Engineer: The target is UPF0146 protein PF0123 from Pyrococcus furiosus: MEALAELIKRKVPNEGLIIEVGVGFYLKVAKKLKEYGFNVVVVDINQEAVKNAIKERIPGFVDDVFNPNLKIYLKARAIYSIRPNPEIMMALLTLAKKVKVPLYIVPLSGDVPPREMKLINYKGISVYVWEP

The starting antibody Fv, numbered sequentially along each chain, is: VH: QVQLVQSGAEVKKPGASVKVSCKASGYTFTNYYMHWVRQAPGQGLEWMGRINPDDGNTKYAPRLQDRVTMTRDTSTSTVYMELSSLRSEDTAVYYCARPGEGSGLAYWGQGTTVTVSS VL: DVVMTQSPLSLPVTLGQPASISCKSSQSLEIAGYINVLHWFQQRPGQSPRRLIYKASDRDSGVPDRFSGSGSGTDFTLKISRVEAEDVGVYYCMQSLEYPRTFGQGTRLEIK

Backbone model:
């Protein structure tokens, strides 16, 4: 899964703000992007997931992707999400379009992302990308 | 632990080119952008551009875009900055710098003095 | 381009007294609602720049606690609570919001 961080680093034109939505307790990609020099922020509805990220020195917000605080996404260069369920995938695409920020999704095995997203196979992972 | 060691001082004539090297150690070379910043005598800092050592992709300051080329050699963990069509105003100390936490330039090379004189 | 303006450009200070340096940007450096991508550097005579403060207020490792950064949006301040002889040098702010990266003109700190 760290290959996702490599792909984002290659596709994002500068090392600005990157936001992970639905971070849960899996921080390896966010940590790798932070090591690359990006400003990384994580978002989850679960308060304990956000507390865990902050304990690991990754800024985060408790927020609902279905009713997002758009200020969080101000000047973001990319949004990514790892294994979101199908309803969250649609909400992510709606969010990305509204804030005009590229979206990267690694879906759950067997899930079909929205048709507007394009598949990139990178180092053994399937990443779906939407760009404004 | 992170070290950026640059090539030695250069004296050049106007119209020539200069190629400065920056050898990185103490971290995974391809994981971080490398930036170049210069400083004319008695002047402030000017960002020149940066390279992604993983794929070689570059972004240059618009003022320098026609004259600057950045490359890298992953086998030696070295980045290069070449400035062509040198003018007297290109006399400066040239630094390589790597971002750290917060995207600020946390690690700097020792600097390479380039003197352009007729 | 984001323009960074420092004041003062020359700052003579008596040893042991406080110093304050202002940096203003032509556009807000705030991302994600509270993170300011503004960084402070010290350049001692004959040396490479050294990062002191990142993200407006976070002190880098090994930087004495007499150095502090504050501000948000377009207005930022670097403070030295008690100036020491080793603080002589030039101080720069830099933004990392956009390319090209841009620096303030520098503030030369000198002992009176």
């Amino acid at each position: 899964m760290e290959a996702l961080a490599e792909l984002i680093k290659r596709k994002v034109p500068n090392e600005g703000l990157i936001i992970e939505v639905g971070v849960g307790f899996y921080l390896k990609v966010a940590k790798k992007l932070k090591e690359y020099g990006f400003n990384v922020v994580v978002v989850d509805i679960n308060q304990e997931a956000v507390k865990n990220a902050i304990k690991e020195r990754i800024p985060g917000f408790v927020d609902d992707v279905f009713n997002p605080n758009l200020k969080i996404y101000l000047k973001a260069r990319a949004i990514y999400s790892i294994r979101p369920n199908p309803e969250i995938m649609m909400a992510l695409l709606t969010l990305a379009k509204k804030v005009k920020v590229p979206l990267y999704i690694v879906p759950l095995s067997g899930d079909v992302p929205p048709r507007e997203m394009k598949l990139i196979n990178y180092k053994g992972i399937s990443v779906y990308v939407w760009e404004p | 632990q992170v070290q950026l060691v640059q090539s030695g001082a250069e004296v050049k004539k106007p119209g020539a080119s200069v190629k400065v090297s920056c050898k990185a150690s103490g971290y995974t070379f391809t994981n971080y952008y490398m930036h170049w910043v210069r400083q004319a005598p008695g002047q402030g800092l000017e960002w020149m551009g940066r390279i992604n050592p993983d794929d070689g992709n570059t972004k240059y300051a618009p003022r320098l875009q026609d004259r600057v080329t950045m490359t890298r050699d992953t086998s030696t963990s070295t980045v290069y900055m070449e400035l062509s069509s040198l003018r007297s105003e290109d006399t400066a100390v040239y630094y390589c710098a790597r971002p750290g936490e917060g995207s600020g330039l946390a690690y700097w090379g020792q600097g390479t003095t380039v003197t352009v004189s007729s | 381009d984001v323009v960074m303006t420092q004041s003062p450009l020359s700052l003579p200070v008596t040893l042991g007294q406080p110093a304050s340096i202002s940096c203003k940007s032509s556009q807000s450096l705030e991302i994600a609602g509270y993170i300011n991508v503004l960084h402070w550097f010290q350049q001692r005579p004959g040396q490479s720049p050294r990062r002191l403060i990142y993200k407006a207020s976070d002190r880098d490792s090994g930087v004495p606690d007499r150095f502090s950064g504050s501000g948000s949006g377009t207005d930022f301040t670097l403070k030295i609570s008690r100036v020491e002889a080793e603080d002589v040098g030039v101080y720069y702010c830099m933004q990392s919001l956009e390319y090209p990266r841009t620096f303030g003109q520098g503030t030369r700190l000198e002992i009176k």

Analyst: All structures and outcomes here are computed predictions, untested by experiment.

Engineer: What do heavy-chain Glu101 to Asp and Gly102 to Tyr do, with light-chain Val37 to Thr?

Analyst: The mutant is predicted to bind far more weakly than the start, which remains the running best. Originally, heavy-chain Glu101 forms a salt bridge with target Lys34, and the heavy-chain Gly102 backbone hydrogen-bonds to target Asn39. Tyrosine might crowd that spot, but the mutant cannot be placed reliably, so the cause is unclear.

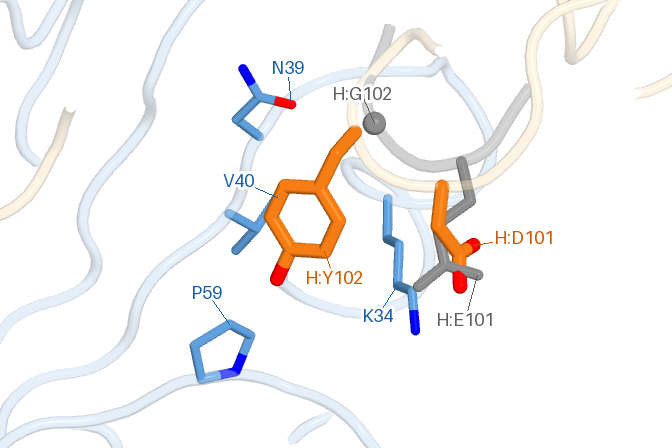
Heavy-chain Gly102 to Tyr and Glu101 to Asp near target Lys34 and Asn39, with old side chains gray, new ones orange and target residues blue. The close-ups each come from a single predicted structure, whose polar contacts are dashed; the text goes by what most predictions agree on, which may be fewer bonds.

Engineer: What about light-chain Gly33 to Leu and Arg101 to Leu?

Analyst: Predicted binding is about the same, so neither is kept. Light-chain Leu33 nestles against target Phe61, Lys71 and Ile72, while replacing the arginine removes a salt bridge to target Glu15. The hydrophobic gain may offset that loss.

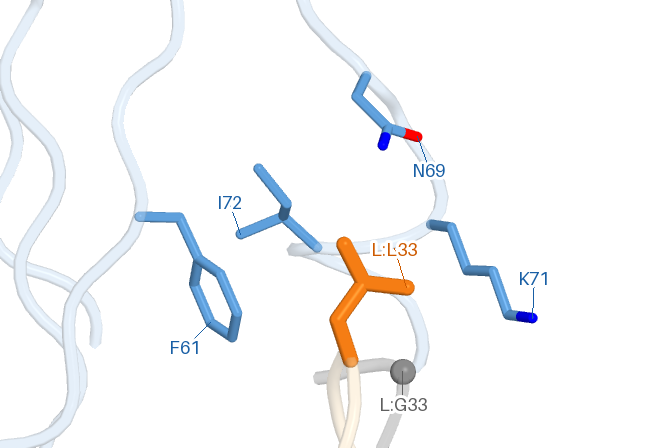
Light-chain Gly33 to Leu near target Phe61, Lys71 and Ile72.

Engineer: And heavy-chain Tyr33 to Phe and Ser103 to Glu, with light-chain Glu30 to Leu?

Analyst: Predicted binding hardly changes, and the start stays. Lacking a hydroxyl, heavy-chain Phe33 loses hydrogen bonds to the backbone of target Lys9 and Val12 but rests against Lys9. Heavy-chain Glu103 trades serine's bond to target Asn39 for one to the target Glu15 backbone. Light-chain Leu30 remains peripheral.

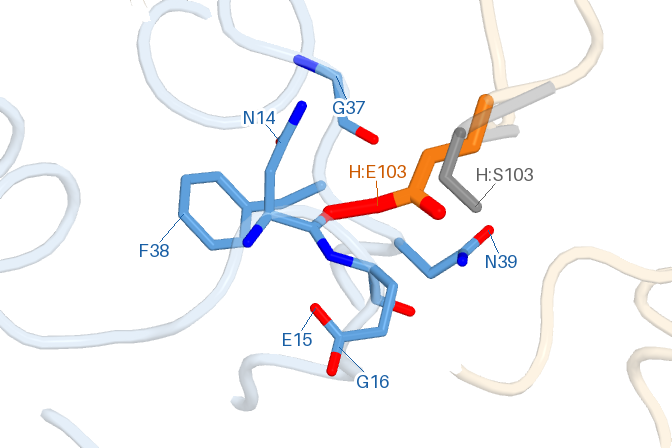
Heavy-chain Ser103 to Glu near target Glu15, Gly37 and Asn39.

Engineer: How about heavy-chain Tyr32 to Lys, Tyr33 to Gln and Asp55 to Tyr?

Analyst: This mutant is predicted to bind more tightly and becomes the running best. Where aspartate only grazes target Arg10, heavy-chain Tyr55 lies against it and hydrogen-bonds to target Tyr122. Heavy-chain Lys32 keeps a bond to the backbone of target Glu35, whose charge may suit lysine, and heavy-chain Gln33 bonds to the target Pro13 backbone. No single mutation can take the credit.

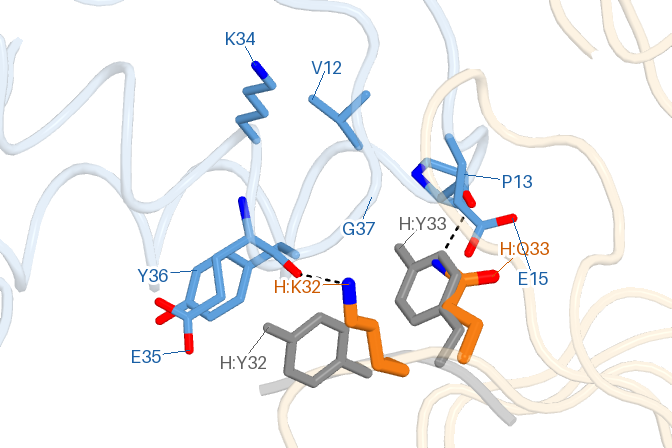
Heavy-chain Tyr33 to Gln and Tyr32 to Lys near target Pro13, Glu15 and Glu35.

Engineer: What comes of heavy-chain Asn52 to Asp and Ser103 to Pro?

Analyst: The pair is predicted to diminish binding and is dropped. Heavy-chain Asp52 gains a salt bridge to target Lys9, but proline cannot supply serine's hydrogen bond to target Asn39. Heavy-chain His35 also loses its bond to target Glu15, perhaps because proline reshapes the nearby loop.

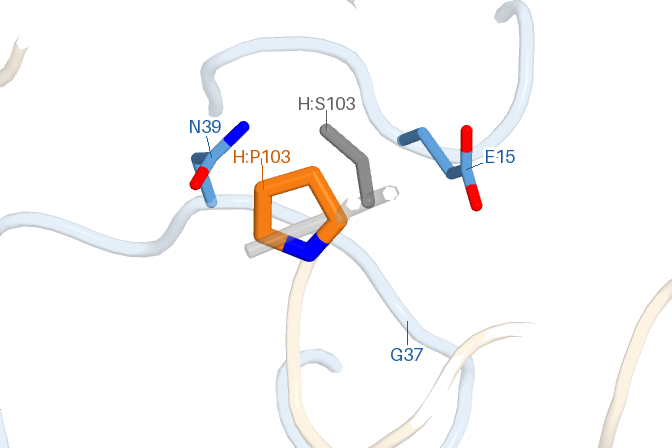
Heavy-chain Ser103 to Pro near target Glu15, Gly37 and Asn39.

Engineer: And heavy-chain Asn52 to Asp with Glu101 to Asp?

Analyst: Predicted binding is slightly stronger, and both join the running best. Heavy-chain Asp52 again turns a glancing contact with target Lys9 into a salt bridge, plausibly the useful change. Heavy-chain residue 101 only skims target Lys34 either way.

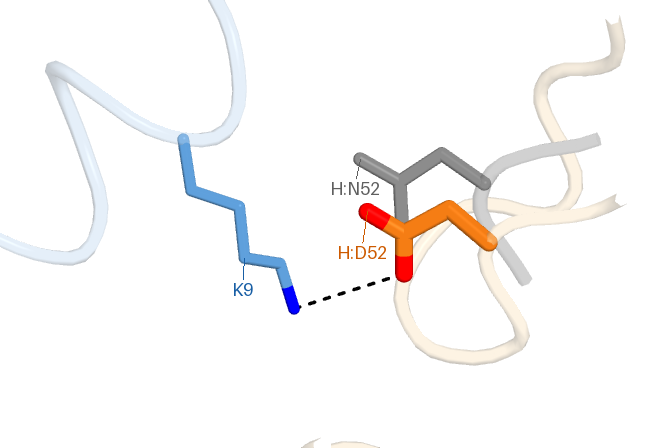
Heavy-chain Asn52 to Asp near target Lys9.

Engineer: What about heavy-chain Tyr55 to Asp and Pro99 to Ser, with light-chain Ile31 to Trp?

Analyst: The combination is computed to be highly unfavorable and is discarded. It removes the tyrosine lying against target Arg10 and enlarges the side chain that fits against target Leu17, Asn39 and Lys75. Either could hurt, but there is no dependable structure to explain the result.

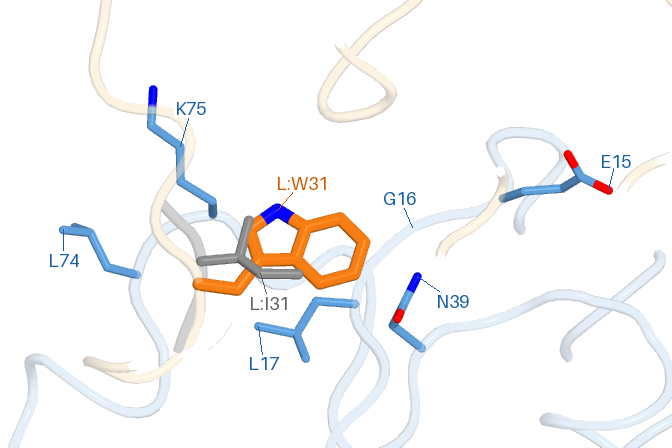
Light-chain Ile31 to Trp near target Leu17, Asn39 and Lys75.

Engineer: How do heavy-chain Gln33 to His and Ser103 to Arg fare?

Analyst: Predicted binding is essentially level, so the running best stands. Histidine adds a hydrogen bond to target Glu15. Arginine retains serine's bond to target Asn39 and reaches the target backbone around Glu15 and Phe38. However, light-chain Tyr99 loses its bond to target Glu15, and burying arginine may cost what its bonds return.

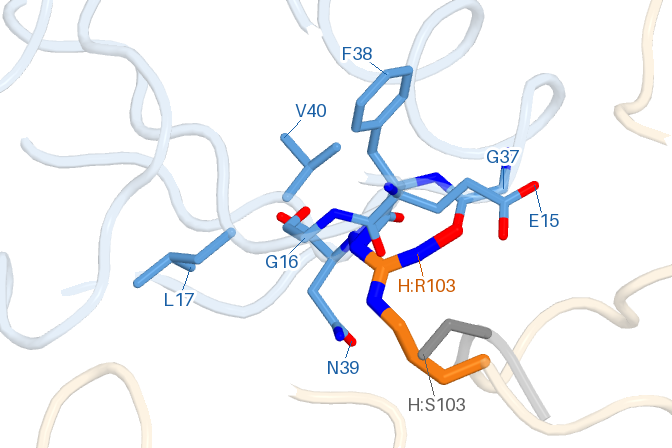
Heavy-chain Ser103 to Arg near target Glu15, Phe38 and Asn39.

Engineer: And heavy-chain Gln33 to Phe with light-chain Glu30 to Gln?

Analyst: These are predicted to boost binding, and both carry forward. Heavy-chain Phe33 keeps glutamine's contact with target Glu15 and adds target Lys9, probably covering the hydrocarbon parts of those side chains. Light-chain residue 30 still only brushes target Leu74 and Lys75, so the ring is the likelier contributor, though its effect is not isolated.

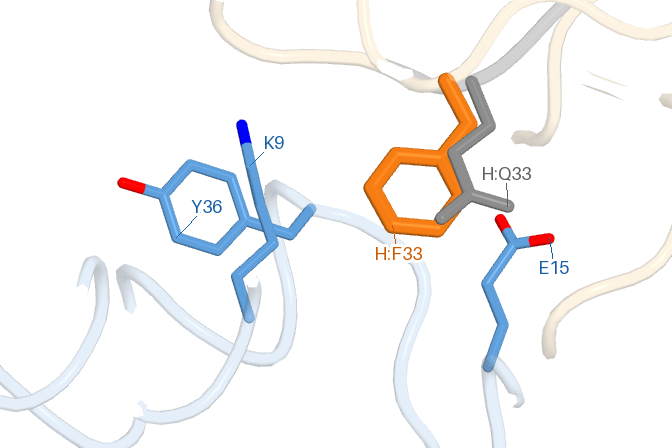
Heavy-chain Gln33 to Phe near target Lys9, Glu15 and Tyr36.

Engineer: What do light-chain Gly33 to Glu and Lys55 to Ser do?

Analyst: Predicted binding is far weaker, and neither stays. Glycine makes little contact, whereas glutamate presses against hydrophobic target Phe61, possibly a poor setting for a charge. Serine gives up lysine's faint contact with target Asn39, and heavy-chain His35 and Arg50 lose hydrogen bonds to target Glu15 and Pro13, respectively.

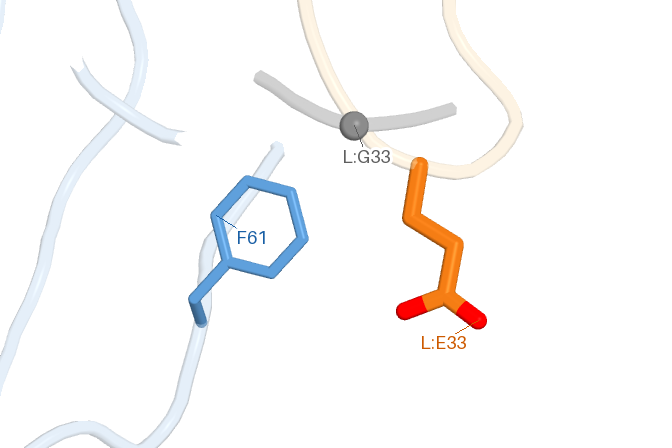
Light-chain Gly33 to Glu near target Phe61, with the old binder overlaid on the new pose.

Engineer: How about heavy-chain Ser103 to Tyr and light-chain Arg101 to Leu?

Analyst: This mutant is predicted to bind more weakly and is set aside. Tyrosine hydrogen-bonds to target Glu15 instead of Asn39, while leucine abolishes the salt bridge to that glutamate. A neutral donor may not make up for a charged partner.

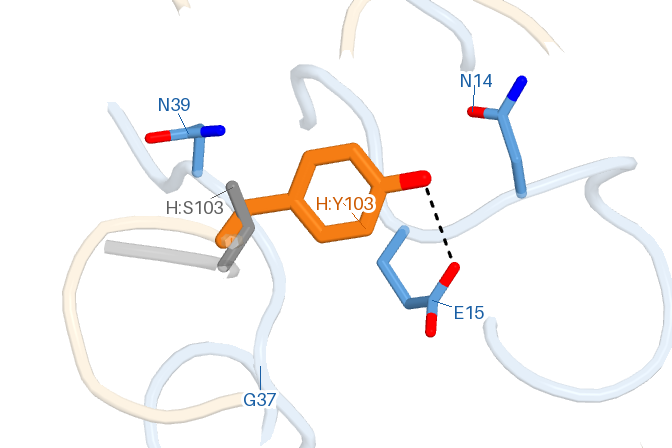
Heavy-chain Ser103 to Tyr near target Glu15 and Asn39.

Engineer: And heavy-chain Ser103 to Pro, with light-chain Gly33 to Leu and Asp58 to Asn?

Analyst: Together they are predicted to diminish binding sharply, so none is kept. Leucine again meets target Phe61 and Lys71, and light-chain residue 58 makes no lasting contact either way. As in the earlier proline mutant, the bonds from heavy-chain Ser103 to target Asn39 and heavy-chain His35 to target Glu15 disappear, which casts suspicion on proline.

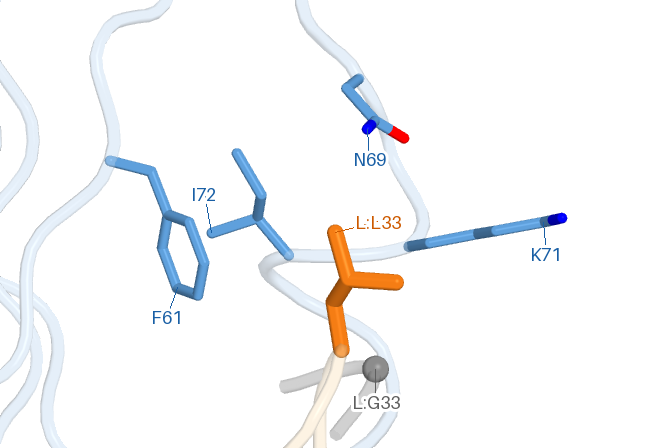
Light-chain Gly33 to Leu near target Phe61 and Lys71.

Engineer: What about light-chain Ile31 to Phe and Ser96 to Asn?

Analyst: Predicted binding is much weaker, leaving the running best in place. Phenylalanine touches target Leu17, Asn39 and Lys75 just as isoleucine does, and asparagine scarcely reaches the target, so local contacts explain little. Heavy-chain hydrogen bonds to target Glu35 and Tyr122 vanish, suggesting that the added bulk shifts the antibody.

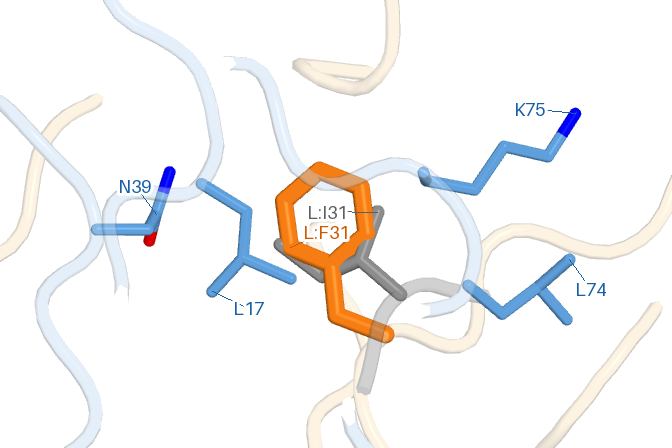
Light-chain Ile31 to Phe near target Leu17, Asn39 and Lys75.

Engineer: How do heavy-chain Phe33 to Gln and Asn57 to Tyr fare?

Analyst: The pair is computed to be strongly unfavorable and is dropped. Glutamine hydrogen-bonds to target Glu15 but abandons the ring's contact with target Lys9. Heavy-chain Tyr57 finds no stable partner, and heavy-chain Tyr55 loses its bond to target Tyr122. This fits a preference for the ring in this background, without proving it.

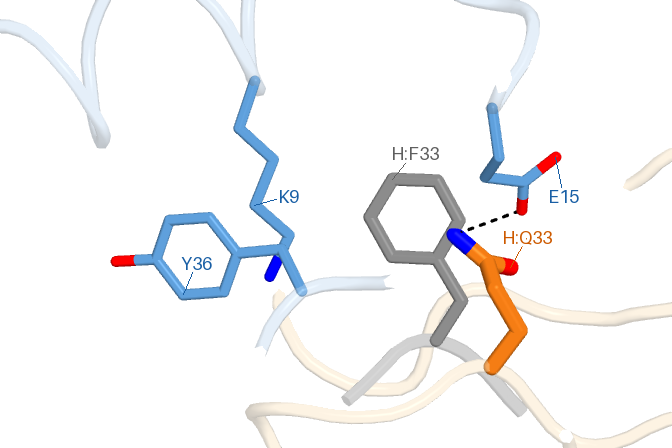
Heavy-chain Phe33 to Gln near target Lys9 and Glu15.

Engineer: And heavy-chain Phe33 to Tyr, Tyr55 to Asp and Asp101 to Glu?

Analyst: Predicted binding is roughly unchanged, so the running best holds. Heavy-chain Tyr33 covers target Lys9 and Glu15 as phenylalanine does. Heavy-chain Asp55 exchanges tyrosine's hydrogen bonds for a salt bridge to target Arg10, and heavy-chain Glu101 pairs with target Lys34. These charge pairs may compensate for the lost bonds.

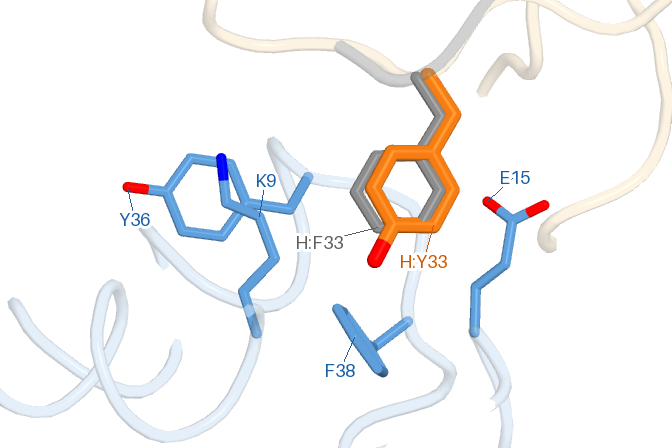
Heavy-chain Phe33 to Tyr near target Lys9, Glu15 and Tyr36.

Engineer: Which design is best overall?

Analyst: It carries heavy-chain Tyr32 to Lys, Tyr33 to Phe, Asn52 to Asp, Asp55 to Tyr and Glu101 to Asp, plus light-chain Glu30 to Gln. It is predicted to bind far more tightly than the start, with moderate confidence in its interface: VH: QVQLVQSGAEVKKPGASVKVSCKASGYTFTNKFMHWVRQAPGQGLEWMGRIDPDYGNTKYAPRLQDRVTMTRDTSTSTVYMELSSLRSEDTAVYYCARPGDGSGLAYWGQGTTVTVSS VL: DVVMTQSPLSLPVTLGQPASISCKSSQSLQIAGYINVLHWFQQRPGQSPRRLIYKASDRDSGVPDRFSGSGSGTDFTLKISRVEAEDVGVYYCMQSLEYPRTFGQGTRLEIK

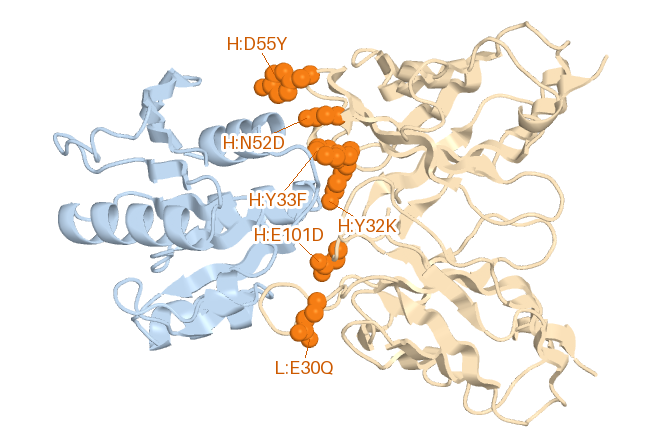
The final complex, with the target pale blue, the binder pale orange and mutated side chains as orange spheres.

Engineer: What does this target want from a binder?

Analyst: The predictions favor surrounding target Glu15 with hydrogen-bond donors and a positive charge, here heavy-chain His35 and light-chain Tyr99 and Arg101. Target Lys9 suits an aromatic ring at heavy-chain 33 and an acid at heavy-chain 52. Heavy-chain Tyr55 engages target Glu6, Arg10, Tyr122 and Lys123, although aspartate can serve alongside other changes. Polar heavy-chain Asn31 and Lys32 hold target Glu35, heavy-chain Ser103 bonds to target Asn39, and aliphatic light-chain Ile31 fits against target Leu17 and Lys75.

The predictions argue against proline at heavy-chain 103, tyrosine at heavy-chain 102, aromatics at light-chain 31 and glutamate at light-chain 33, though each appears only together with other mutations.